# Minibinder variants against 3-isopropylmalate dehydratase

The target was bacterial 3-isopropylmalate dehydratase.

Target sequence: MALQSEGTAWIFGDDINTDLILPGAAFLLPVEEQVKHCFSANRPGWVDAMRPGDIVVAGENFGLGSARPIGNVFARLGIAGVVAASFNGLGLRNCVNYGVHVLPCPEANEIISDGERITVDWKAGLVRNLCRNGEASGKPLPQALLDIAEAGGVIPVLQAEGLLEDTHES

Starting minibinder: SPSTPEGRRLFKREPLKEAQPILAFYVDMFKKMLELAPGNKEIRAQYDLYKEVLRKVDVLAVERAQ

Predicted complex (target, then binder):
Amino acid sequence: MALQSEGTAWIFGDDINTDLILPGAAFLLPVEEQVKHCFSANRPGWVDAMRPGDIVVAGENFGLGSARPIGNVFARLGIAGVVAASFNGLGLRNCVNYGVHVLPCPEANEIISDGERITVDWKAGLVRNLCRNGEASGKPLPQALLDIAEAGGVIPVLQAEGLLEDTHES
Amino acid sequence: SPSTPEGRRLFKREPLKEAQPILAFYVDMFKKMLELAPGNKEIRAQYDLYKEVLRKVDVLAVERAQ
């Protein structure tokens, strides 16, 4: 199965930090309540408009700021992944650990407008705009991180490799 | 080409290498969340889980678990 997604692109700007993604004290709530607050400070109504499989497209420095479980929120909403000009390492790993793919791709914003349909091949690092025949190439993550994202996080990978026991006795 | 079992054998060191910084991030994240909500049992359970997993991974990385 190819590591490829197709969805509507939602354009966000530079410096999308964890406070913008999950504002206020929402990160202390159960995840099903957290999702209602996603991007509510800078793009109100977005959670009602987006659909599972959609892709967040951002500028420089995605995912900086204080530690919050933003990857869990994206995964619960069904976000397939994030394409951004660059990532803070913490934000990148936050997404990967919840099965949300990540692609650094500086030129993606040049070929995508908000609301357009795109495909992303996370392994090849290729973004295609289905509305306008645009393409951009990014820098795919190392295979180990792609595997962690595909498995849904680091703990599932460690269990599948026989490096950890299941949390339930078997 | 090796089948699935050979592919899993090839990942043993790579998952540990990538896992440690992710686990450390989550330990730190849940610790900070607990400071803000010290009575939250769900956050504490996540903190305890990630701490224990990180401890095991650190031991495995040193000893090579074989």

Every structure and effect on binding described here came from computation, not experiment.

## The Leu163 edge and the Asn94 surface

Round 1 made L60V in the binder's second helix, where Leu60 rested against target Leu163. Checked in silico, it looked like a wash, and the starting design remained the incumbent. The shorter valine only grazed Leu163, which suggested that this contact contributed little.

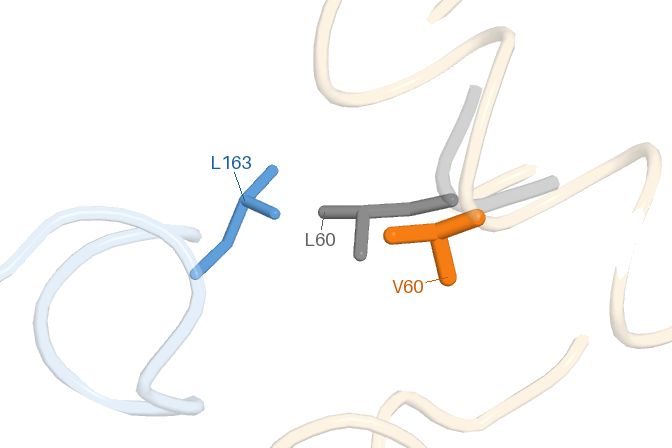
L60V beside target Leu163, with the old side chain in gray, the new one in orange and the target in blue. Only one of the repeated predictions is pictured each time, with dashes for its possible hydrogen bonds; only those that persist from model to model count as bonds in the text.

Round 2 tried Y26Q in the first helix. Binder Tyr26 hydrogen-bonded to the side chain and backbone of target Asn94 and lay against Asn94, Asn97 and Tyr98. The variant was predicted to bind more loosely than the incumbent. Glutamine only brushed those residues and target Ala67, and the binder shifted, its Ile22 leaving target Asn97 and Val154. A smaller, polar side chain probably could not replace the ring's packing.

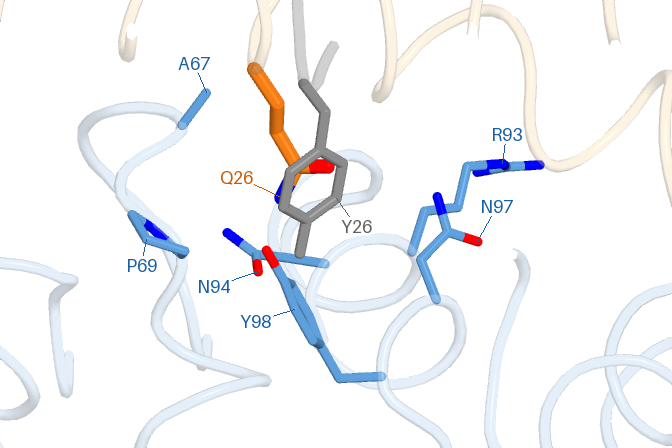
Y26Q with target Ala67, Asn94, Asn97 and Tyr98.

Round 3 tested L16Y, replacing a first-helix leucine that skimmed target Leu158 and Leu163. The computed verdict was unchanged binding, and the mutation was not kept. Tyrosine found no lasting contact, so its extra bulk apparently went unused. Nearby, binder Ala19 traded target Leu158 for Val154.

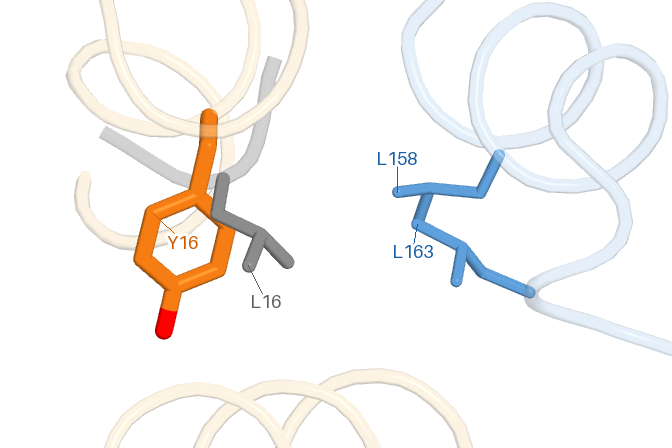
L16Y near target Leu158 and Leu163.

Round 4 introduced F25D in the first helix, where Phe25 lay against target Ala67, Leu90 and Asn94. In the model, this mutation favored binding, and the variant became the incumbent. Asp25 still touched Leu90 and formed a salt bridge with target Arg93, while binder Ala19 gained contact with target Val154. Pairing with the arginine's positive charge was probably worth more than the ring's broader contact with a partly polar surface.

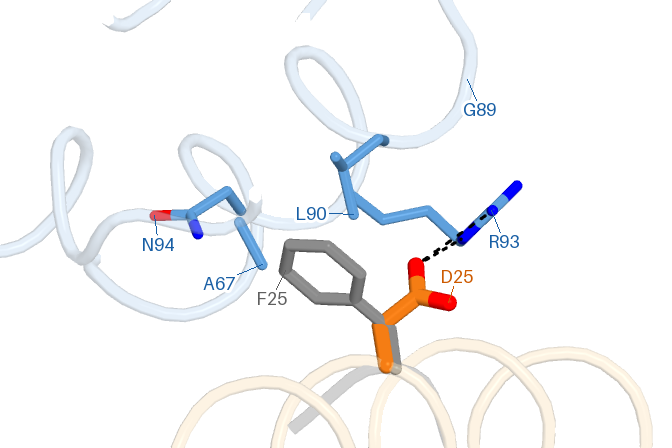
F25D with target Ala67, Leu90, Arg93 and Asn94.

## Around target Asn97 and Phe27

Round 5 made Y50I in the second helix. Binder Tyr50 hydrogen-bonded to target Asn97 and leaned on Ile155. Placed in the incumbent, the mutation shifted predicted binding sharply for the worse. Isoleucine lacked the hydrogen bond and hardly reached Ile155. Binder Asn40 also lost a hydrogen bond to the backbone of target Leu28, and binder Lys56 left target Leu164. Tyrosine's reach and its hydroxyl may both have mattered, but this round could not separate them.

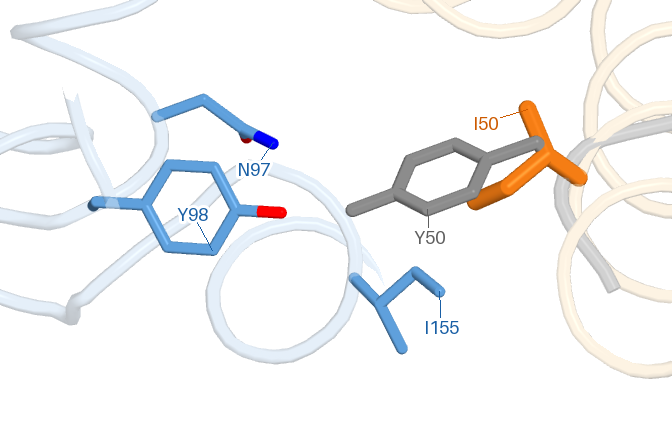
Y50I with target Asn97, Tyr98 and Ile155.

Round 6 tried Y26M, again replacing the tyrosine that hydrogen-bonded to target Asn94 and covered Asn97 and Tyr98. Under this variant, interaction with the target was predicted to be favored, and Y26M joined F25D in the incumbent. Met26 nestled against Asn97 and Tyr98 without the hydrogen bonds. Taken with Y26Q, this suggested that the position depended on nonpolar packing, which a flexible methionine could supply and glutamine could not.

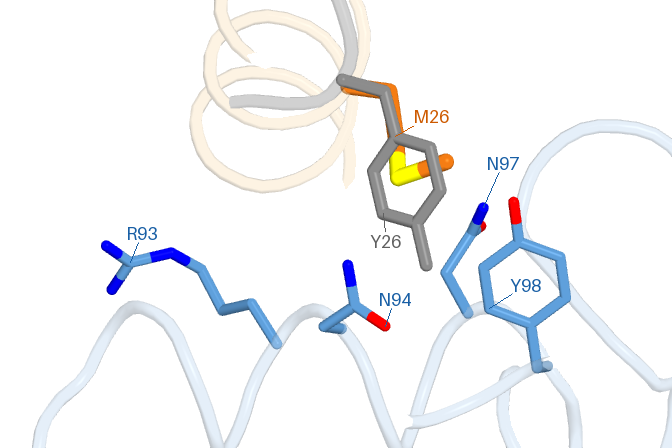
Y26M with target Arg93, Asn94, Asn97 and Tyr98.

Round 7 tested M33V farther along the first helix, where Met33 sat among target Phe27, Leu28 and Pro69. In silico, it looked like a large downgrade. Valine reached only Phe27 and the binder moved on the target, with binder Ile22 losing target Asn97 among other rearrangements. The short, branched side chain probably could not span this hydrophobic patch, and valine also suits a helix less well.

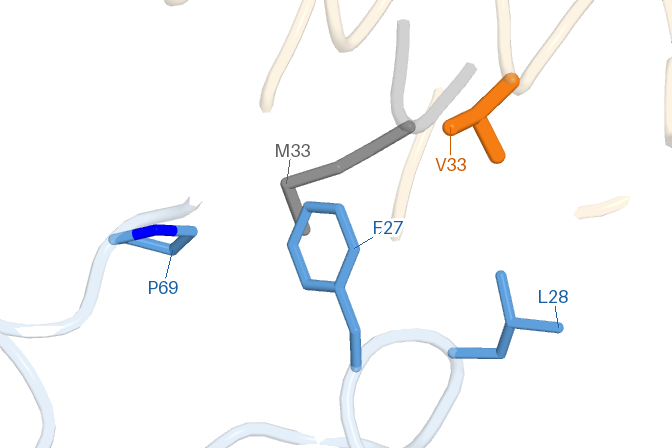
M33V with target Phe27, Leu28 and Pro69.

## The Glu161 rim and the Ala67 loop

Round 8 introduced K12L early in the first helix, where Lys12 lay along target Glu161 and Leu163. Predicted binding was on par with the incumbent, which stayed in place. Leucine made no consistent contact with the target, so the lysine's contacts appeared dispensable.

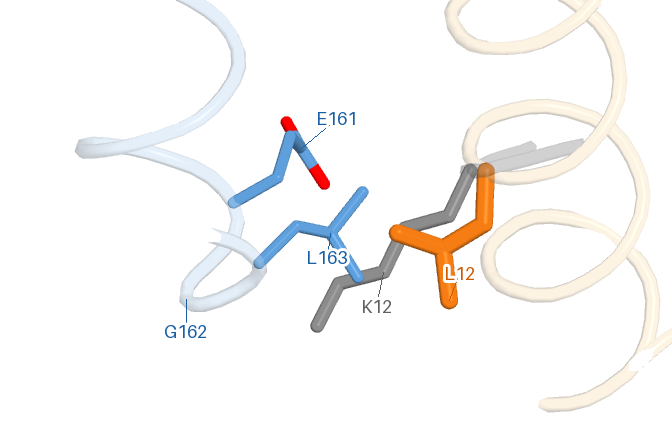
K12L near target Glu161, Gly162 and Leu163.

Round 9 made K12F, exchanging the same lysine beside target Glu161 and Leu163 for an aromatic ring. The verdict from the model was unchanged binding, and lysine was retained. Phe12 kept those contacts, and binder Met26 picked up target Asn94. Since lysine, leucine and phenylalanine fared alike, this position seemed to have little influence.

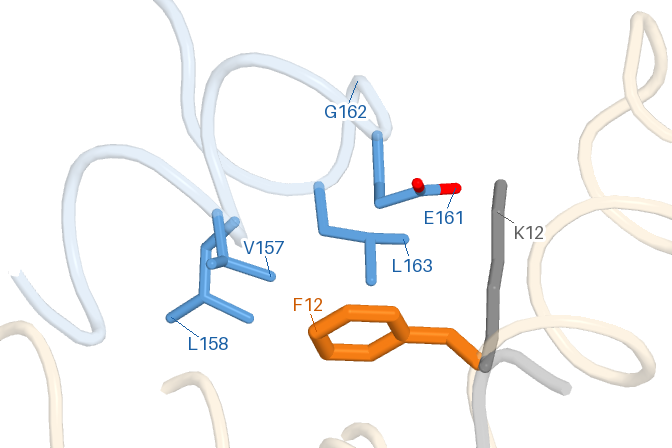
K12F with target Val157, Leu158, Glu161 and Leu163.

Round 10 tried M29K in the first helix. Binder Met29 stretched across the target loop formed by Ala67, Arg68 and Pro69. At this site, the mutation strongly disfavored modelled binding. Lysine touched target Ala67 and Asn94 but let go of Arg68 and Pro69, and binder Met33 and Leu36 both lost target Leu28. Partly burying a positive charge near an arginine was a plausible cost, and the disturbance seemed to spread to the neighboring hydrophobic patch.

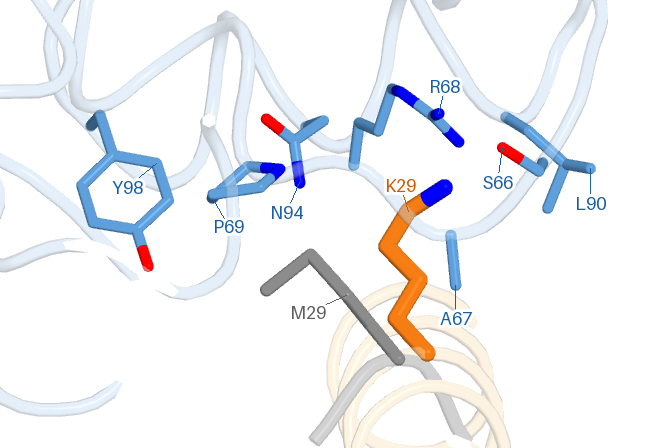
M29K with target Ala67, Arg68, Pro69 and Asn94.

## The helical surface from Ala144 to Leu158

Round 11 tested E18D in the first helix. Binder Glu18 had formed a salt bridge with target Arg93 in the starting design, but in the incumbent it simply rested on target Ala144 and Leu145. The mutation left predicted binding where it was and was not carried forward. Aspartate kept the charge and touched only Ala144, suggesting that the reach to Leu145 mattered little.

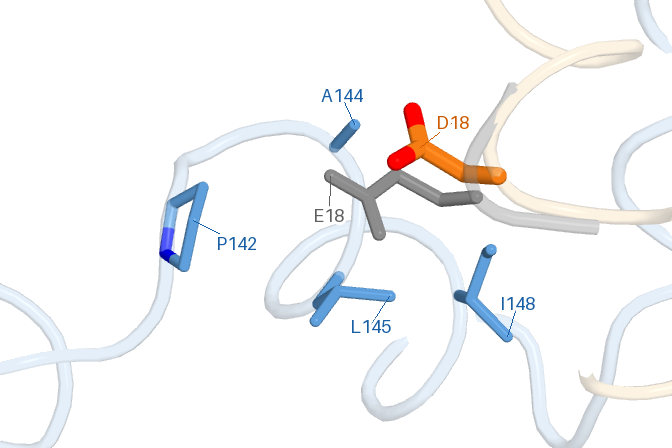
E18D with target Pro142, Ala144, Leu145 and Ile148.

Round 12 introduced A19V at the next binder position, where alanine touched target Val154. With this variant, binding was expected to be unaffected, and alanine stayed. Valine met the same target residue, so the site apparently accepted a little more bulk without rewarding it.

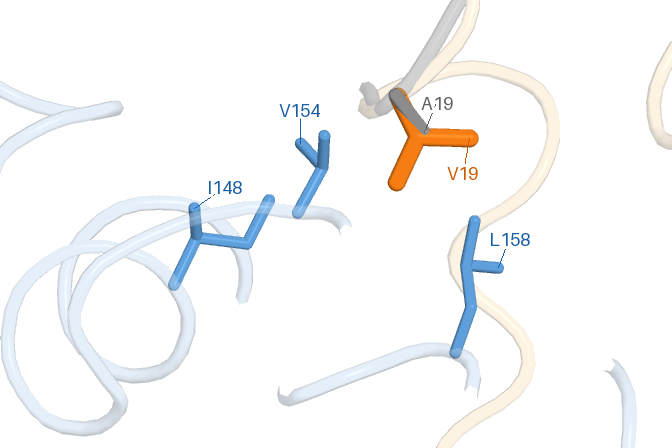
A19V with target Ile148, Val154 and Leu158.

Round 13 made P15L, replacing a first-helix proline that only glanced off target Ala144 and Val157. Checked computationally, it looked like an upgrade, and the incumbent became P15L+F25D+Y26M. Leu15 settled against target Ala144, Ile148 and Val157, and binder Phe11 gained contact with target Asp147. Leucine probably covered a nonpolar surface that proline could scarcely reach. Removing a proline may also have steadied the helix.

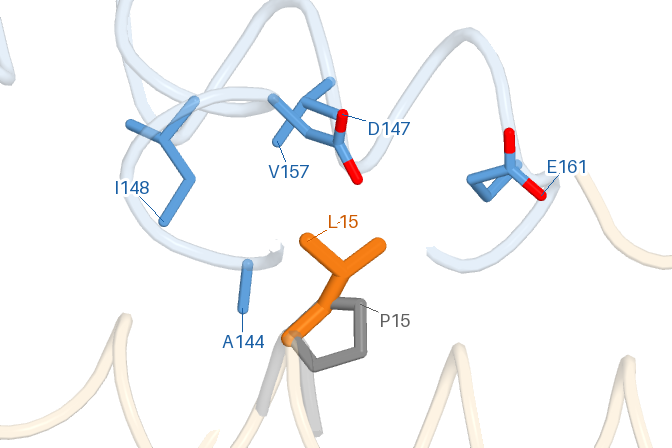
P15L with target Ala144, Asp147, Ile148 and Val157.

Round 14 tried A19I in the new incumbent, where binder Ala19 still touched target Val154. The variant was predicted to bind less tightly and was dropped. Isoleucine contacted target Ile148, Val154 and Leu158, and binder Val57 also reached Leu158, but binder Phe11 lost target Asp147. The added contacts did not explain the decline. One possibility was that the space accommodated alanine or valine, while isoleucine crowded it.

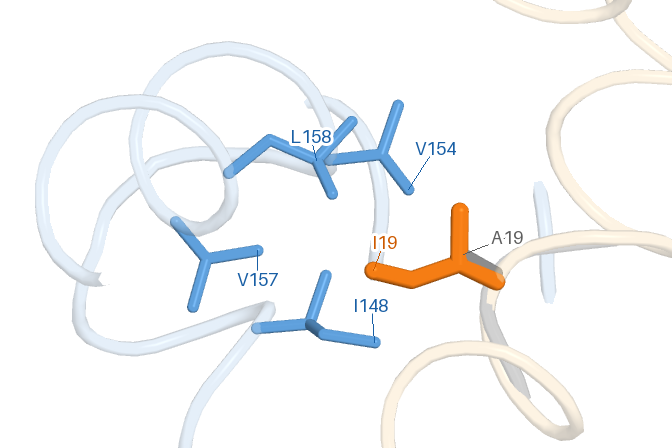
A19I with target Ile148, Val154, Val157 and Leu158.

## The flanks at Leu28 and Leu164

Round 15 tested L36F at the end of the first helix, where Leu36 lay against target Phe27 and Leu28. The mutation had a neutral influence on computed binding and was not adopted. Phe36 touched the same residues, while binder Met33 lost Leu28. Either hydrophobic side chain seemed adequate at this edge.

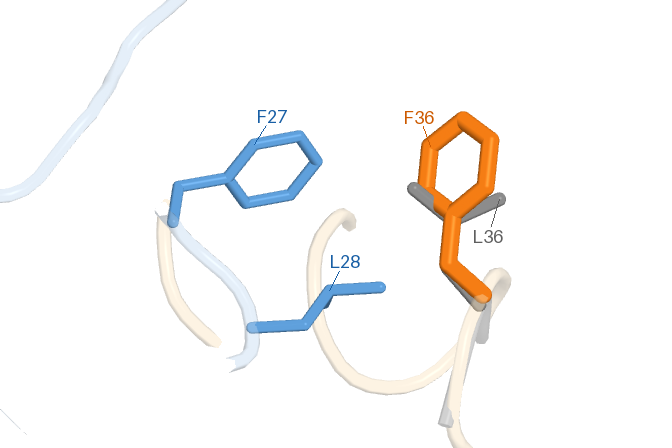
L36F with target Phe27 and Leu28.

Round 16 introduced K56H in the second helix, where Lys56 leaned on target Leu164. Placed in the incumbent, it left predicted binding about the same, so lysine remained. Histidine exchanged that contact for a hydrogen bond to the backbone of target Leu163, and binder Asp25 added packing against target Arg93. The gains and the loss may have offset each other, or each may have been minor.

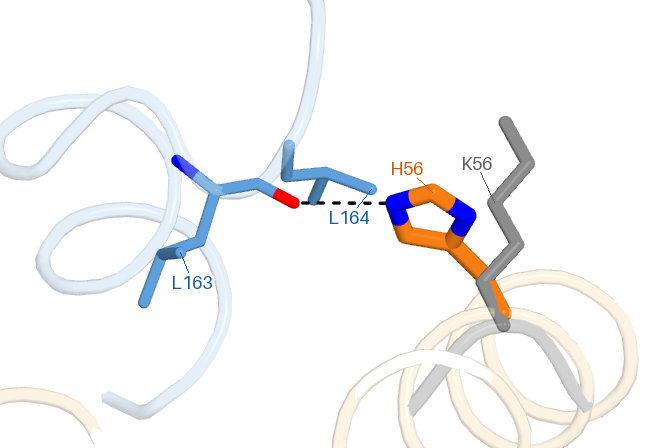
K56H with target Leu163 and Leu164.

## The interface as a whole

The best design was P15L+F25D+Y26M. It was predicted to bind far better than the starting design, and its interface was modelled with confidence.

Final sequence: SPSTPEGRRLFKRELLKEAQPILADMVDMFKKMLELAPGNKEIRAQYDLYKEVLRKVDVLAVERAQ

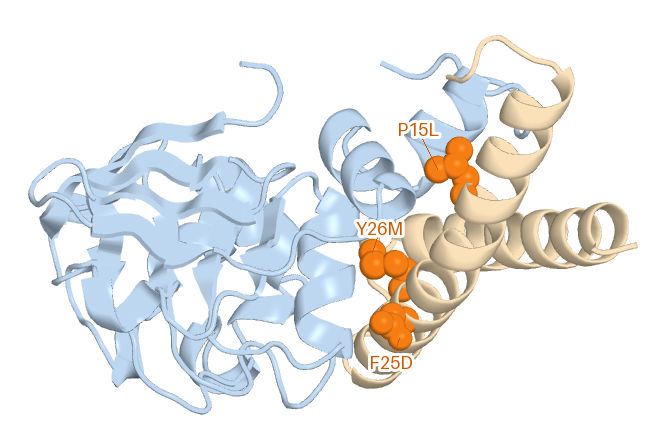
The whole final complex, with the target in pale blue, the binder in pale orange and the side chains of P15L+F25D+Y26M as orange spheres.

The predictions favored a mostly hydrophobic face on the binder's first helix. Leucine suited position 15, against target Ala144, Ile148 and Val157. Long, flexible methionines suited position 26 against target Asn97 and Tyr98, position 29 against the Ala67 to Pro69 loop, and position 33 against Phe27, Leu28 and Pro69. Binder Ile22 also sat centrally in the modelled interface, although it was never varied. Polar groups were favored where they had a specific partner: binder Asp25 with target Arg93, and Tyr50 of the second helix with target Asn97.

The predictions argued against glutamine at binder position 26 and isoleucine at 19, where a small residue sufficed. They argued most strongly against lysine at 29, valine at 33 and isoleucine at 50. Positions 12, 16, 18, 36, 56 and 60 tolerated the substitutions tried but gained nothing from them. Overall, the models preferred a binder that reached the target's hydrophobic patches without crowding them, offered Arg93 a negative charge and kept a tyrosine beside Asn97.